Student: What is the target, and where does the binder sit?

Tutor: It is a C1q domain-containing protein from the zebra mussel, Dreissena polymorpha. An antibody Fv covers a patch of strands and loops that mixes aromatic, polar and charged side chains. All structures and binding effects here are computed rather than measured, and may be mistaken.

Student: The target sequence is: MANLDHTVEVLHVNQRIEFNNVMLNTGGGYSSSGLFIAPVSGTYLFAFSIHMNRYQQIFTQLMINGNPVNSAITESFSNYGDTQGTAVSIAYVNAGWHVWVEMFHDQQTRIEGSYGGSSFCGTLLA

The starting antibody is: VH: EVQLVESGAEVKKPGSSVKVSCKASGGDFRKGFISWVRQAPGQGLEWMGRILPGMRHPRYAQKFQGRVTITADESTSTAYMELSSLRSEDTAVYYCARDASGRAGYALAYWGQGTTVTVSS VL: QSALTQPASVSGSLGQSVTISCTGTSSDIDDDSYVSWYQQHPGKAPNLMIYDSNRFPGVSNRFSGSKSGNTASLTISGLQAEDEADYYCSSQIGPSRYVFGGGTKLTVL

Predicted starting complex, target first:
């Protein structure tokens, strides 16, 4: 399990989101650079959440071995403007495959890091 | 450089529909938002909606909800706006526009030439 | 009815400066809002001039944008004849709500 410990500028299309605050890394597959490398083949559950403060939007995708698997849409445009988008995925992953979250679109934005609401987790199920 | 080319002028009867195309070149069509903006004669600009073509994620202004459909075809790099149940007050120039990339991303940086739609009985 | 209020017209003489205002409620424009400015000559599509108080690439440094409280401002210095056009402010104030001001006609005297 990892989250953000600061607000992150997302500057480039396909930029990997670096959930840098590593809280649990059983099996050692995750790096603070935002990359998970599957240590064993199996069925995994992955979840990620993106928290945004107002007047920001981001469309993010979970990538497994270079292929998009699932997406989260996080949009905030009001004075009440903190929002959180979450995606949950179950997929078979071969050992050595890379798993990460990236921004889909070319509009620059930023992700809120102040409350631990932007996070990534994964676990082997079988 | 991003360029947007719209379909030609249309003359329509009340109650019918119009579908305007917007062919994009330059940039990655899938990754940028395409908006539709109209302008009636002598009037200001009015945003109708937008789509993110790569996710086919349209949003519509409330005024047009139920009458407008915005779609995208990735294979031809073309966005479409269809407006149904036309009335005379829908007579306008219809623009497509693409958001800028990067820090200008909430601004409409690239515009089509406009498509004149005339609704007359 | 526009959520962003602009004067219907402004005028200035060649070489002078003018400022065009764009005012909203606190829910439409505040310190965090993204406000853009467009120039439109007759019969042409709008051109992006200013995005969030920054000049779009290729726009003359005679054009500047600012925002304070619930008001955004476009300032044009060293007025030239080609600056005569309609000017629109805009803001995205919701996922399905991108709004333009009513427009301002600039006349260069």
């Amino acid at each position: 399990m990892a989250n953000l410990d600061h607000t992150v500028e997302v500057l480039h299309v396909n930029q990997r989101i670096e959930f840098n605050n590593v809280m649990l890394n059983t099996g050692g597959g995750y790096s603070s650079s935002g990359l998970f490398i599957a240590p064993v083949s199996g069925t995994y559950l992955f979840a990620f959440s993106i928290h945004m403060n107002r007047y920001q939007q981001i469309f993010t995708q979970l990538m497994i071995n270079g292929n998009p698997v699932n997406s989260a849409i996080t949009e905030s445009f009001s004075n009440y403007g903190d929002t959180q988008g979450t995606a949950v995925s179950i997929a078979y992953v071969n050992a050595g495959w890379h798993v990460w979250v990236e921004m889909f679109h070319d509009q620059q934005t930023r992700i809120e890091g102040s409350y631990g609401g932007s996070s990534f987790c994964g676990t082997l199920l079988a | 450089e991003v360029q947007l080319v719209e379909s030609g002028a249309e003359v329509k009867k009340p109650g019918s529909s119009v579908k305007v195309s917007c062919k994009a070149s330059g940039g990655d069509f899938r990754k940028g938002f395409i908006s539709w903006v109209r302008q009636a004669p002598g009037q200001g600009l009015e945003w109708m909606g937008r789509i993110l073509p790569g996710m086919r994620h349209p949003r519509y202004a409330q005024k047009f909800q139920g009458r407008v459909t915005i779609t995208a075809d990735e294979s031809t790099s073309t966005a479409y706006m269809e407006l149904s149940s036309l009335r005379s007050e829908d007579t306008a120039v219809y623009y497509c526009a693409r958001d800028a990339s990067g820090r200008a991303g909430y601004a409409l940086a690239y515009w089509g030439q406009g498509t004149t739609v005339t609704v007359s009985s | 009815q526009s959520a962003l209020t602009q004067p219907a017209s402004v005028s200035g003489s060649l070489g002078q400066s003018v400022t065009i205002s764009c005012t909203g409620t606190s829910s439409d424009i505040d310190d965090d809002s993204y406000v853009s400015w467009y120039q439109q000559h007759p019969g042409k599509a709008p051109n992006l001039m200013i995005y969030d108080s920054n000049r779009f690439p290729g726009v003359s440094n005679r054009f500047s944008g600012s925002k304070s409280g619930n008001t955004a401002s476009l300032t044009i210095s060293g007025l030239q004849a080609e600056d005569e056009a309609d000017y629109y402010c805009s803001s995205q104030i919701g996922p399905s709500r991108y709004v333009f001001g009513g427009g301002t006609k600039l006349t260069v005297l």

How are residues labelled?

Tutor: H: and L: mark the antibody's heavy and light chains, each numbered sequentially. Target residues have no prefix. Each step is compared with the parent sequence, the best design so far.

Student: Is H:Leu52 to Met with L:Gln92 to Ala affinity-enhancing, affinity-reducing or neutral?

Tutor: Affinity-reducing, by prediction. H:Leu52 lies against Phe59, Phe104 and His105, and L:Gln92 against Phe77. The variant cannot be placed reliably, so its contacts are unknown.

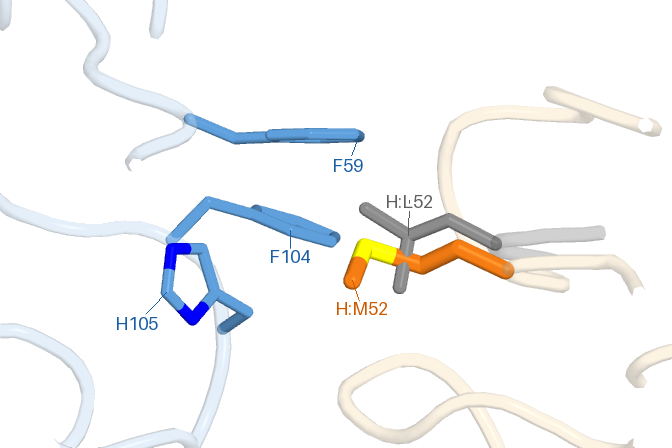
H:Leu52 to Met beside Phe59, Phe104 and His105, with the old side chain gray, the new one orange and target residues blue. These views use one predicted model apiece and draw its polar contacts as dashes; a bond that most other predictions lack is treated as absent in the text.

Student: Do H:Lys31 to Leu and H:Tyr106 to Val make a better binder?

Tutor: No, a far worse one is predicted, with no dependable pose. H:Lys31 hydrogen-bonds to the Phe104 backbone, and H:Tyr106 to Gln107 and the Gln57 backbone. Neither new side chain can form such bonds, which may explain it.

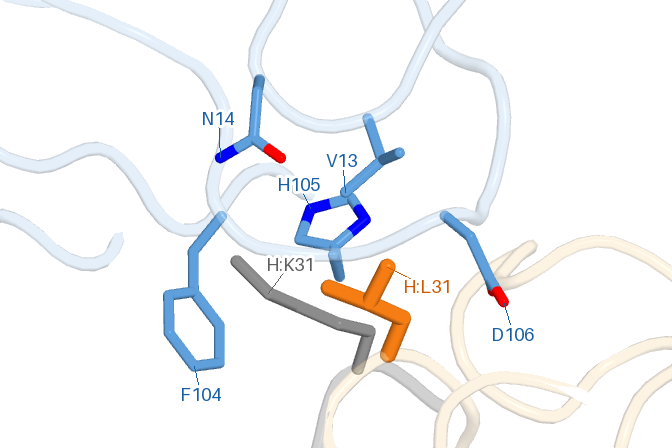
H:Lys31 to Leu, overlaid on the parent's pose, near Val13, Phe104 and Asp106.

Student: Is binding lower or higher after H:Phe33 to Leu and L:Gln92 to Tyr?

Tutor: Higher, as modelled, and this becomes the parent sequence. H:Leu33 touches Gln107 instead of Phe59 and His105. L:Tyr92 gives up Phe77 to rest on Tyr55 and hydrogen-bond to its backbone, and L:Ile93 also meets Tyr55. Engaging that loop may outweigh the losses, but neither mutation is isolated.

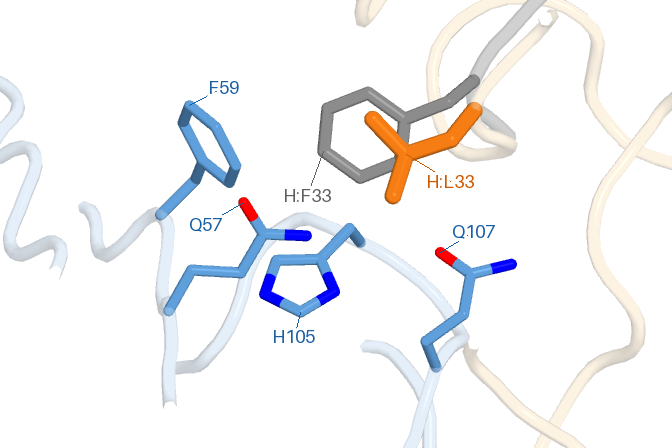
H:Phe33 to Leu among Gln57, Phe59, His105 and Gln107.

Student: Tag H:Arg98 to Phe with H:Gly105 to Gln: better, worse or tie?

Tutor: Far worse, computationally, and its placement is uncertain. Phenylalanine cannot keep H:Arg98's salt bridge with Asp106, and glutamine may crowd the spot where glycine grazes Gln107.

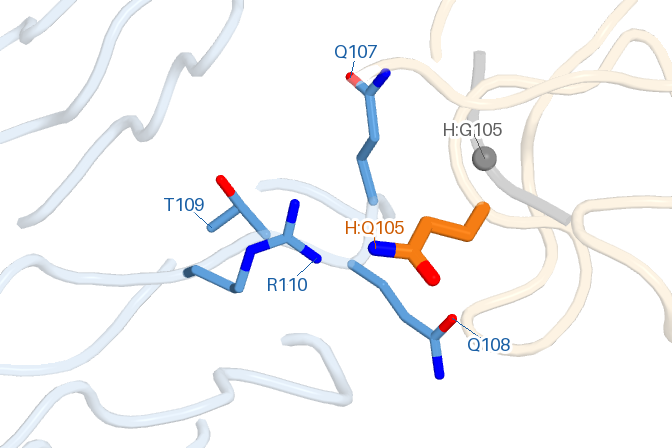
H:Gly105 to Gln near Gln107, Gln108 and Thr109.

Student: How would you classify L:Tyr92 to Ala with L:Ile93 to Leu?

Tutor: As expected to reduce affinity. Alanine loses both the packing and the hydrogen bond with Tyr55, while leucine only brushes Tyr55 and Phe77. This suggests that covering Tyr55 matters.

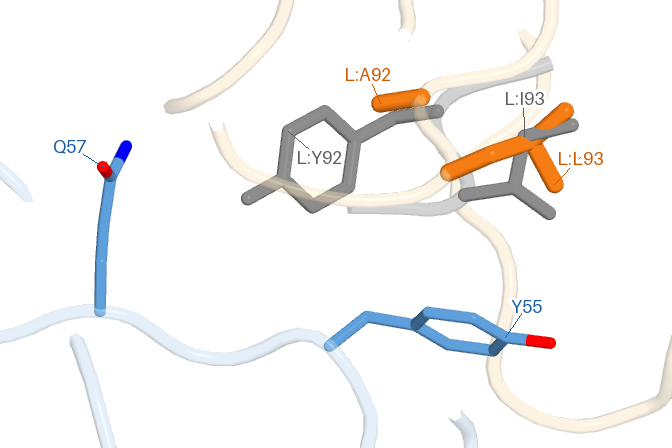
L:Tyr92 to Ala and L:Ile93 to Leu beside Tyr55 and Gln57.

Student: Does H:Asp99 to Ser improve the binder?

Tutor: Yes, it is predicted to, and it joins the parent sequence. Aspartate hardly reaches Gln107 and serine makes no lasting contact, so the effect looks indirect. H:Gly105 gains a backbone hydrogen bond to Gln107, though H:Tyr106 leaves Gln57. Removing the charge may help this loop settle near the acidic Asp106.

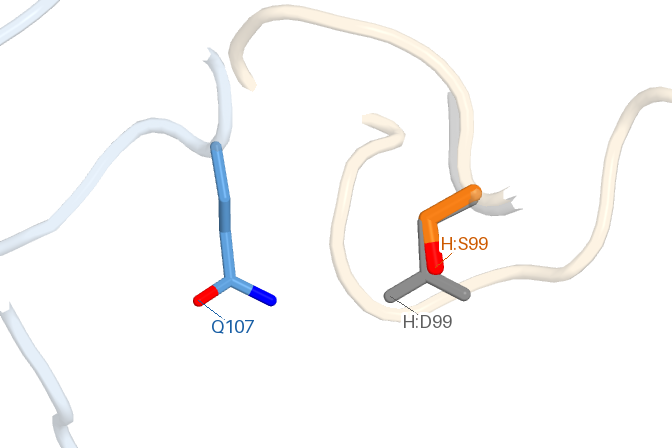
H:Asp99 to Ser near Gln107.

Student: Is binding lower or higher after H:Gly32 to Tyr?

Tutor: Neither; predicted binding is essentially the same, so glycine stays. Tyrosine rests on Asp106 and hydrogen-bonds to it, but Asp106 loses its salt bridge with H:Arg98 and its backbone bond with H:Gly102. The exchanges apparently cancel.

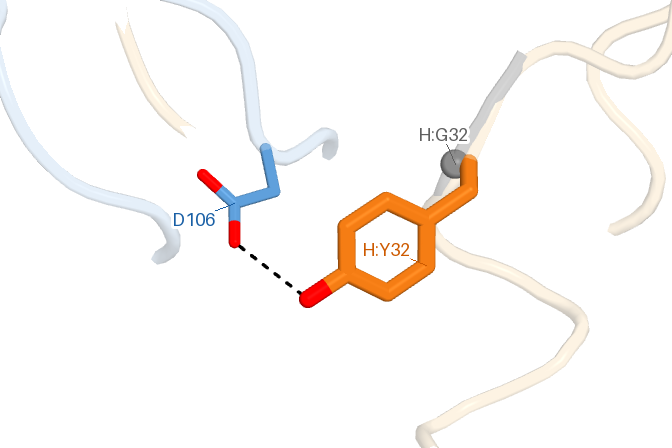
H:Gly32 to Tyr beside Asp106.

Student: Better, worse or tie for L:Tyr34 to Val?

Tutor: A computed tie, leaving the parent sequence unchanged. The hydrogen bond to Gln56 disappears, as does H:Arg103's contact with Gln108, so both seem dispensable here.

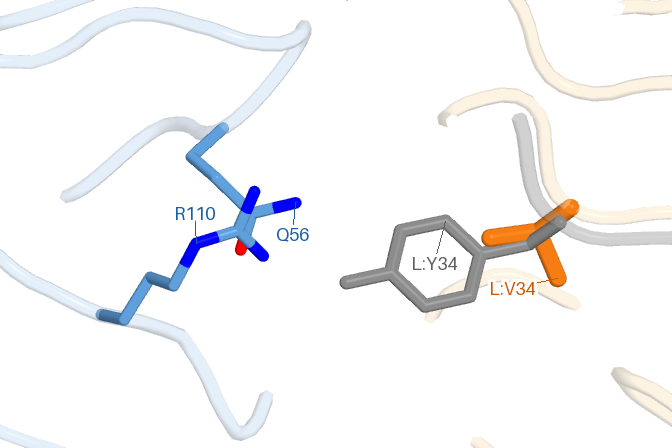
L:Tyr34 to Val near Gln56 and Arg110.

Student: Classify the effect on affinity of H:Lys31 to Met with H:Gly105 to Ile.

Tutor: Strongly reducing, in the prediction, with no trustworthy pose. Methionine lacks the amine of H:Lys31, which now hydrogen-bonds to Asn14. Branched isoleucine might also disturb the backbone bond from H:Gly105 to Gln107. Either could be responsible.

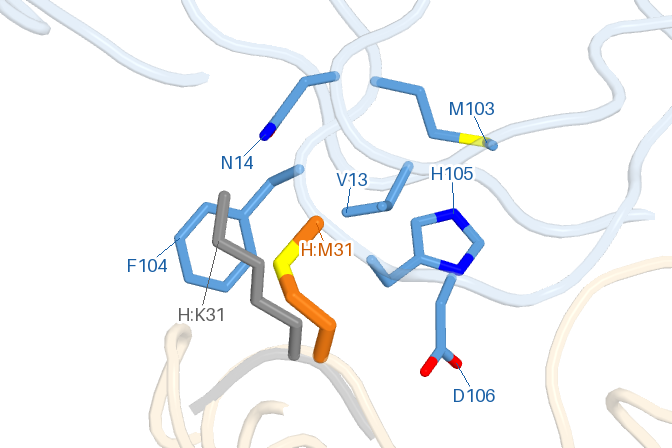
H:Lys31 to Met, overlaid on the parent's pose, near Asn14, Phe104 and Asp106.

Student: Does L:Pro95 to Leu make a better binder?

Tutor: No, a much worse one, as modelled. Proline fits against Gln57, Glu75 and Phe77. Leucine keeps the last two and adds a backbone bond with Ser76, but hydrogen bonds from H:Arg50 to Gln57 and H:Tyr106 to Gln56 vanish. Proline's compact, rigid ring may help both chains sit together on the target.

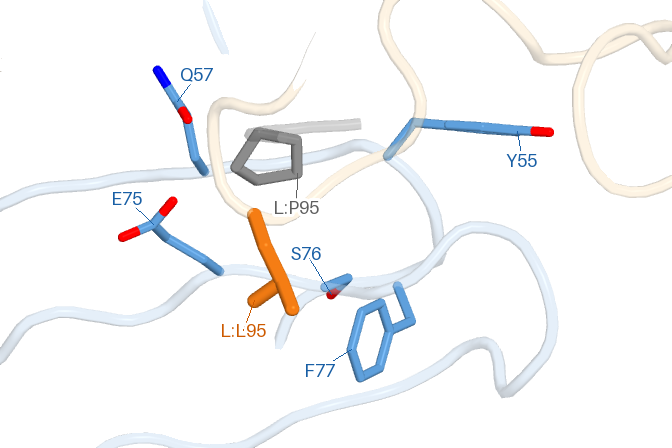
L:Pro95 to Leu beside Gln57, Glu75, Ser76 and Phe77.

Student: Does binding fall or rise with H:Met55 to Val and H:Tyr106 to Val?

Tutor: It is predicted to fall sharply. H:Val55 keeps Phe59 and Phe104 but misses Gln61. H:Val106 scarcely meets Gln107 and loses tyrosine's hydrogen bonds to Gln56 and the Gln108 backbone. Valine is probably too short at one or both positions.

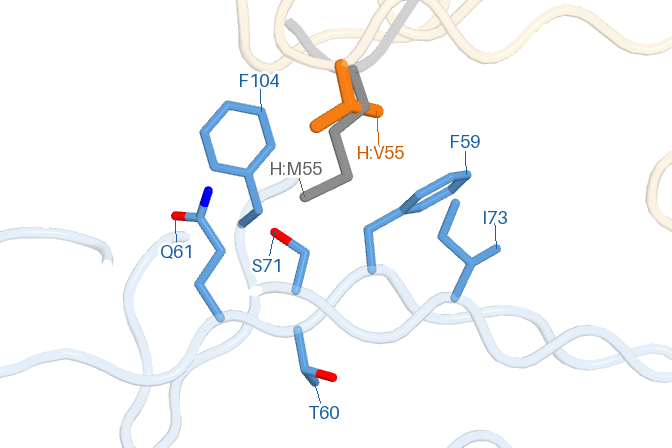
H:Met55 to Val near Phe59, Gln61 and Phe104.

Student: Which tag suits H:Leu33 to Pro with H:Ala100 to Gly?

Tutor: Worse, by a wide computed margin. The old residues only skim Gln57, Gln107 and Asp106, and proline still skims Gln107, so direct contacts explain little. Altered loop shapes may account for H:Lys31 losing Asn14, H:Arg50 losing Glu75 and H:Leu52 losing Phe104.

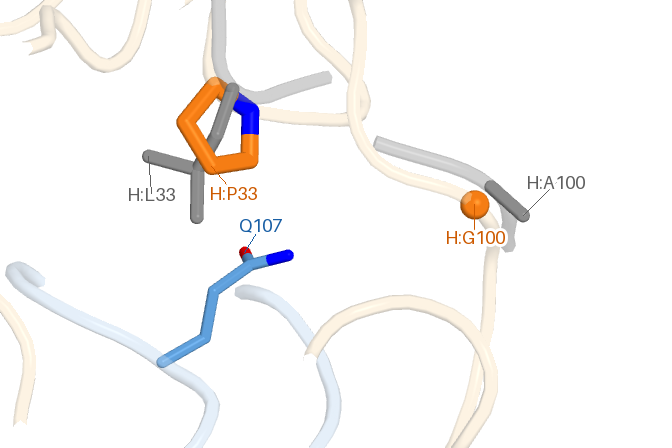
H:Leu33 to Pro and H:Ala100 to Gly near Gln107, with the parent overlaid on the new pose.

Student: Is L:Ile93 to Tyr with L:Pro95 to Asn enhancing, reducing or neutral?

Tutor: Predicted affinity is greatly reduced. L:Tyr93 hardly touches Tyr55, where isoleucine sits closely, and L:Asn95 retains only Phe77 of proline's partners. L:Tyr92 also loses its bond to the Tyr55 backbone, suggesting that the loop shifts.

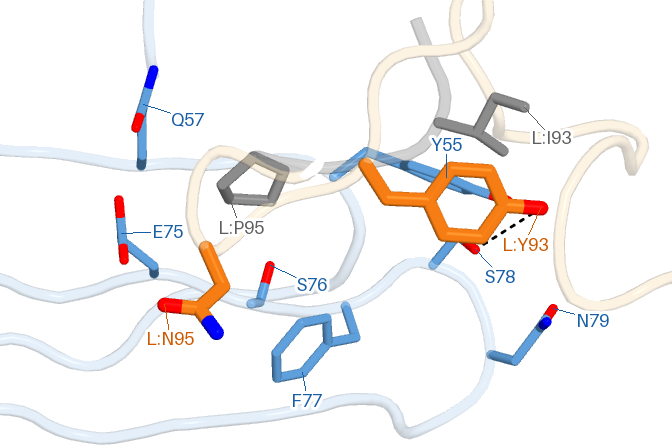
L:Ile93 to Tyr and L:Pro95 to Asn near Tyr55, Gln57, Glu75 and Phe77.

Student: Do H:Leu33 to Phe and L:Asp32 to Phe improve binding?

Tutor: Yes, by prediction, and both are kept. The restored H:Phe33 lies against Gln57, Phe59, His105 and Gln107, where leucine makes only glancing contact. L:Phe32 loses aspartate's hydrogen bond to Asn79 but still covers Arg54, Tyr55 and Asn79, and adds Tyr80. Broad rings plausibly suit these aromatic patches, though their contributions cannot be separated.

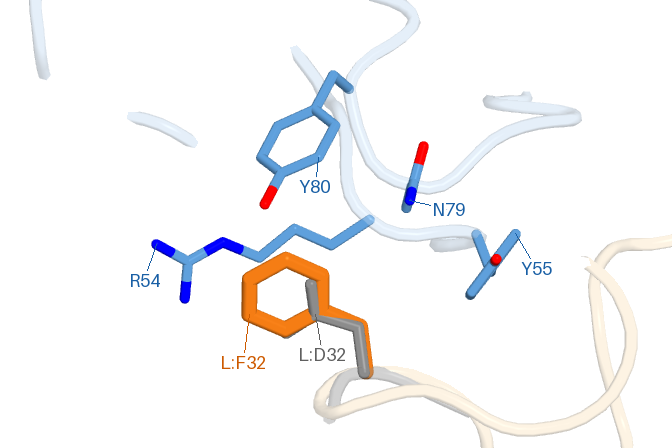
L:Asp32 to Phe among Arg54, Tyr55, Asn79 and Tyr80.

Student: Which design is best overall?

Tutor: That one, predicted to bind far better than the start. It carries H:Asp99 to Ser, L:Asp32 to Phe and L:Gln92 to Tyr: VH: EVQLVESGAEVKKPGSSVKVSCKASGGDFRKGFISWVRQAPGQGLEWMGRILPGMRHPRYAQKFQGRVTITADESTSTAYMELSSLRSEDTAVYYCARSASGRAGYALAYWGQGTTVTVSS VL: QSALTQPASVSGSLGQSVTISCTGTSSDIDDFSYVSWYQQHPGKAPNLMIYDSNRFPGVSNRFSGSKSGNTASLTISGLQAEDEADYYCSSYIGPSRYVFGGGTKLTVL

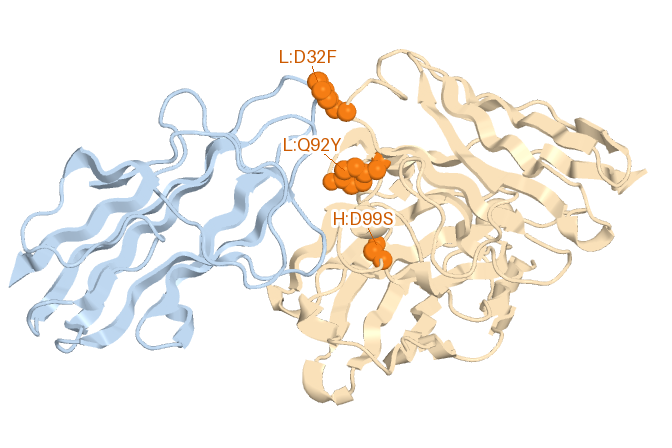
The final complex, with the target pale blue, the binder pale orange and side chains that differ from the start as orange spheres.

Student: What does this target want from a binder?

Tutor: The predictions favor aromatic and hydrophobic cover: L:Phe32, L:Tyr92 and L:Ile93 around Tyr55, and H:Phe33, H:Leu52 and H:Met55 around Phe59. Along the loop from Phe104 to Gln108, the favored designs keep the hydrogen bonds of H:Lys31 and H:Tyr106, with a small H:Gly105 nearby. Single mutations give the clearest evidence, favoring rigid L:Pro95 over leucine and neutral H:Ser99 over aspartate. Paired mutations argue, less certainly, against enlarging H:Gly105, shrinking H:Tyr106 or L:Tyr92, making H:Lys31 nonpolar, or putting proline at H:33.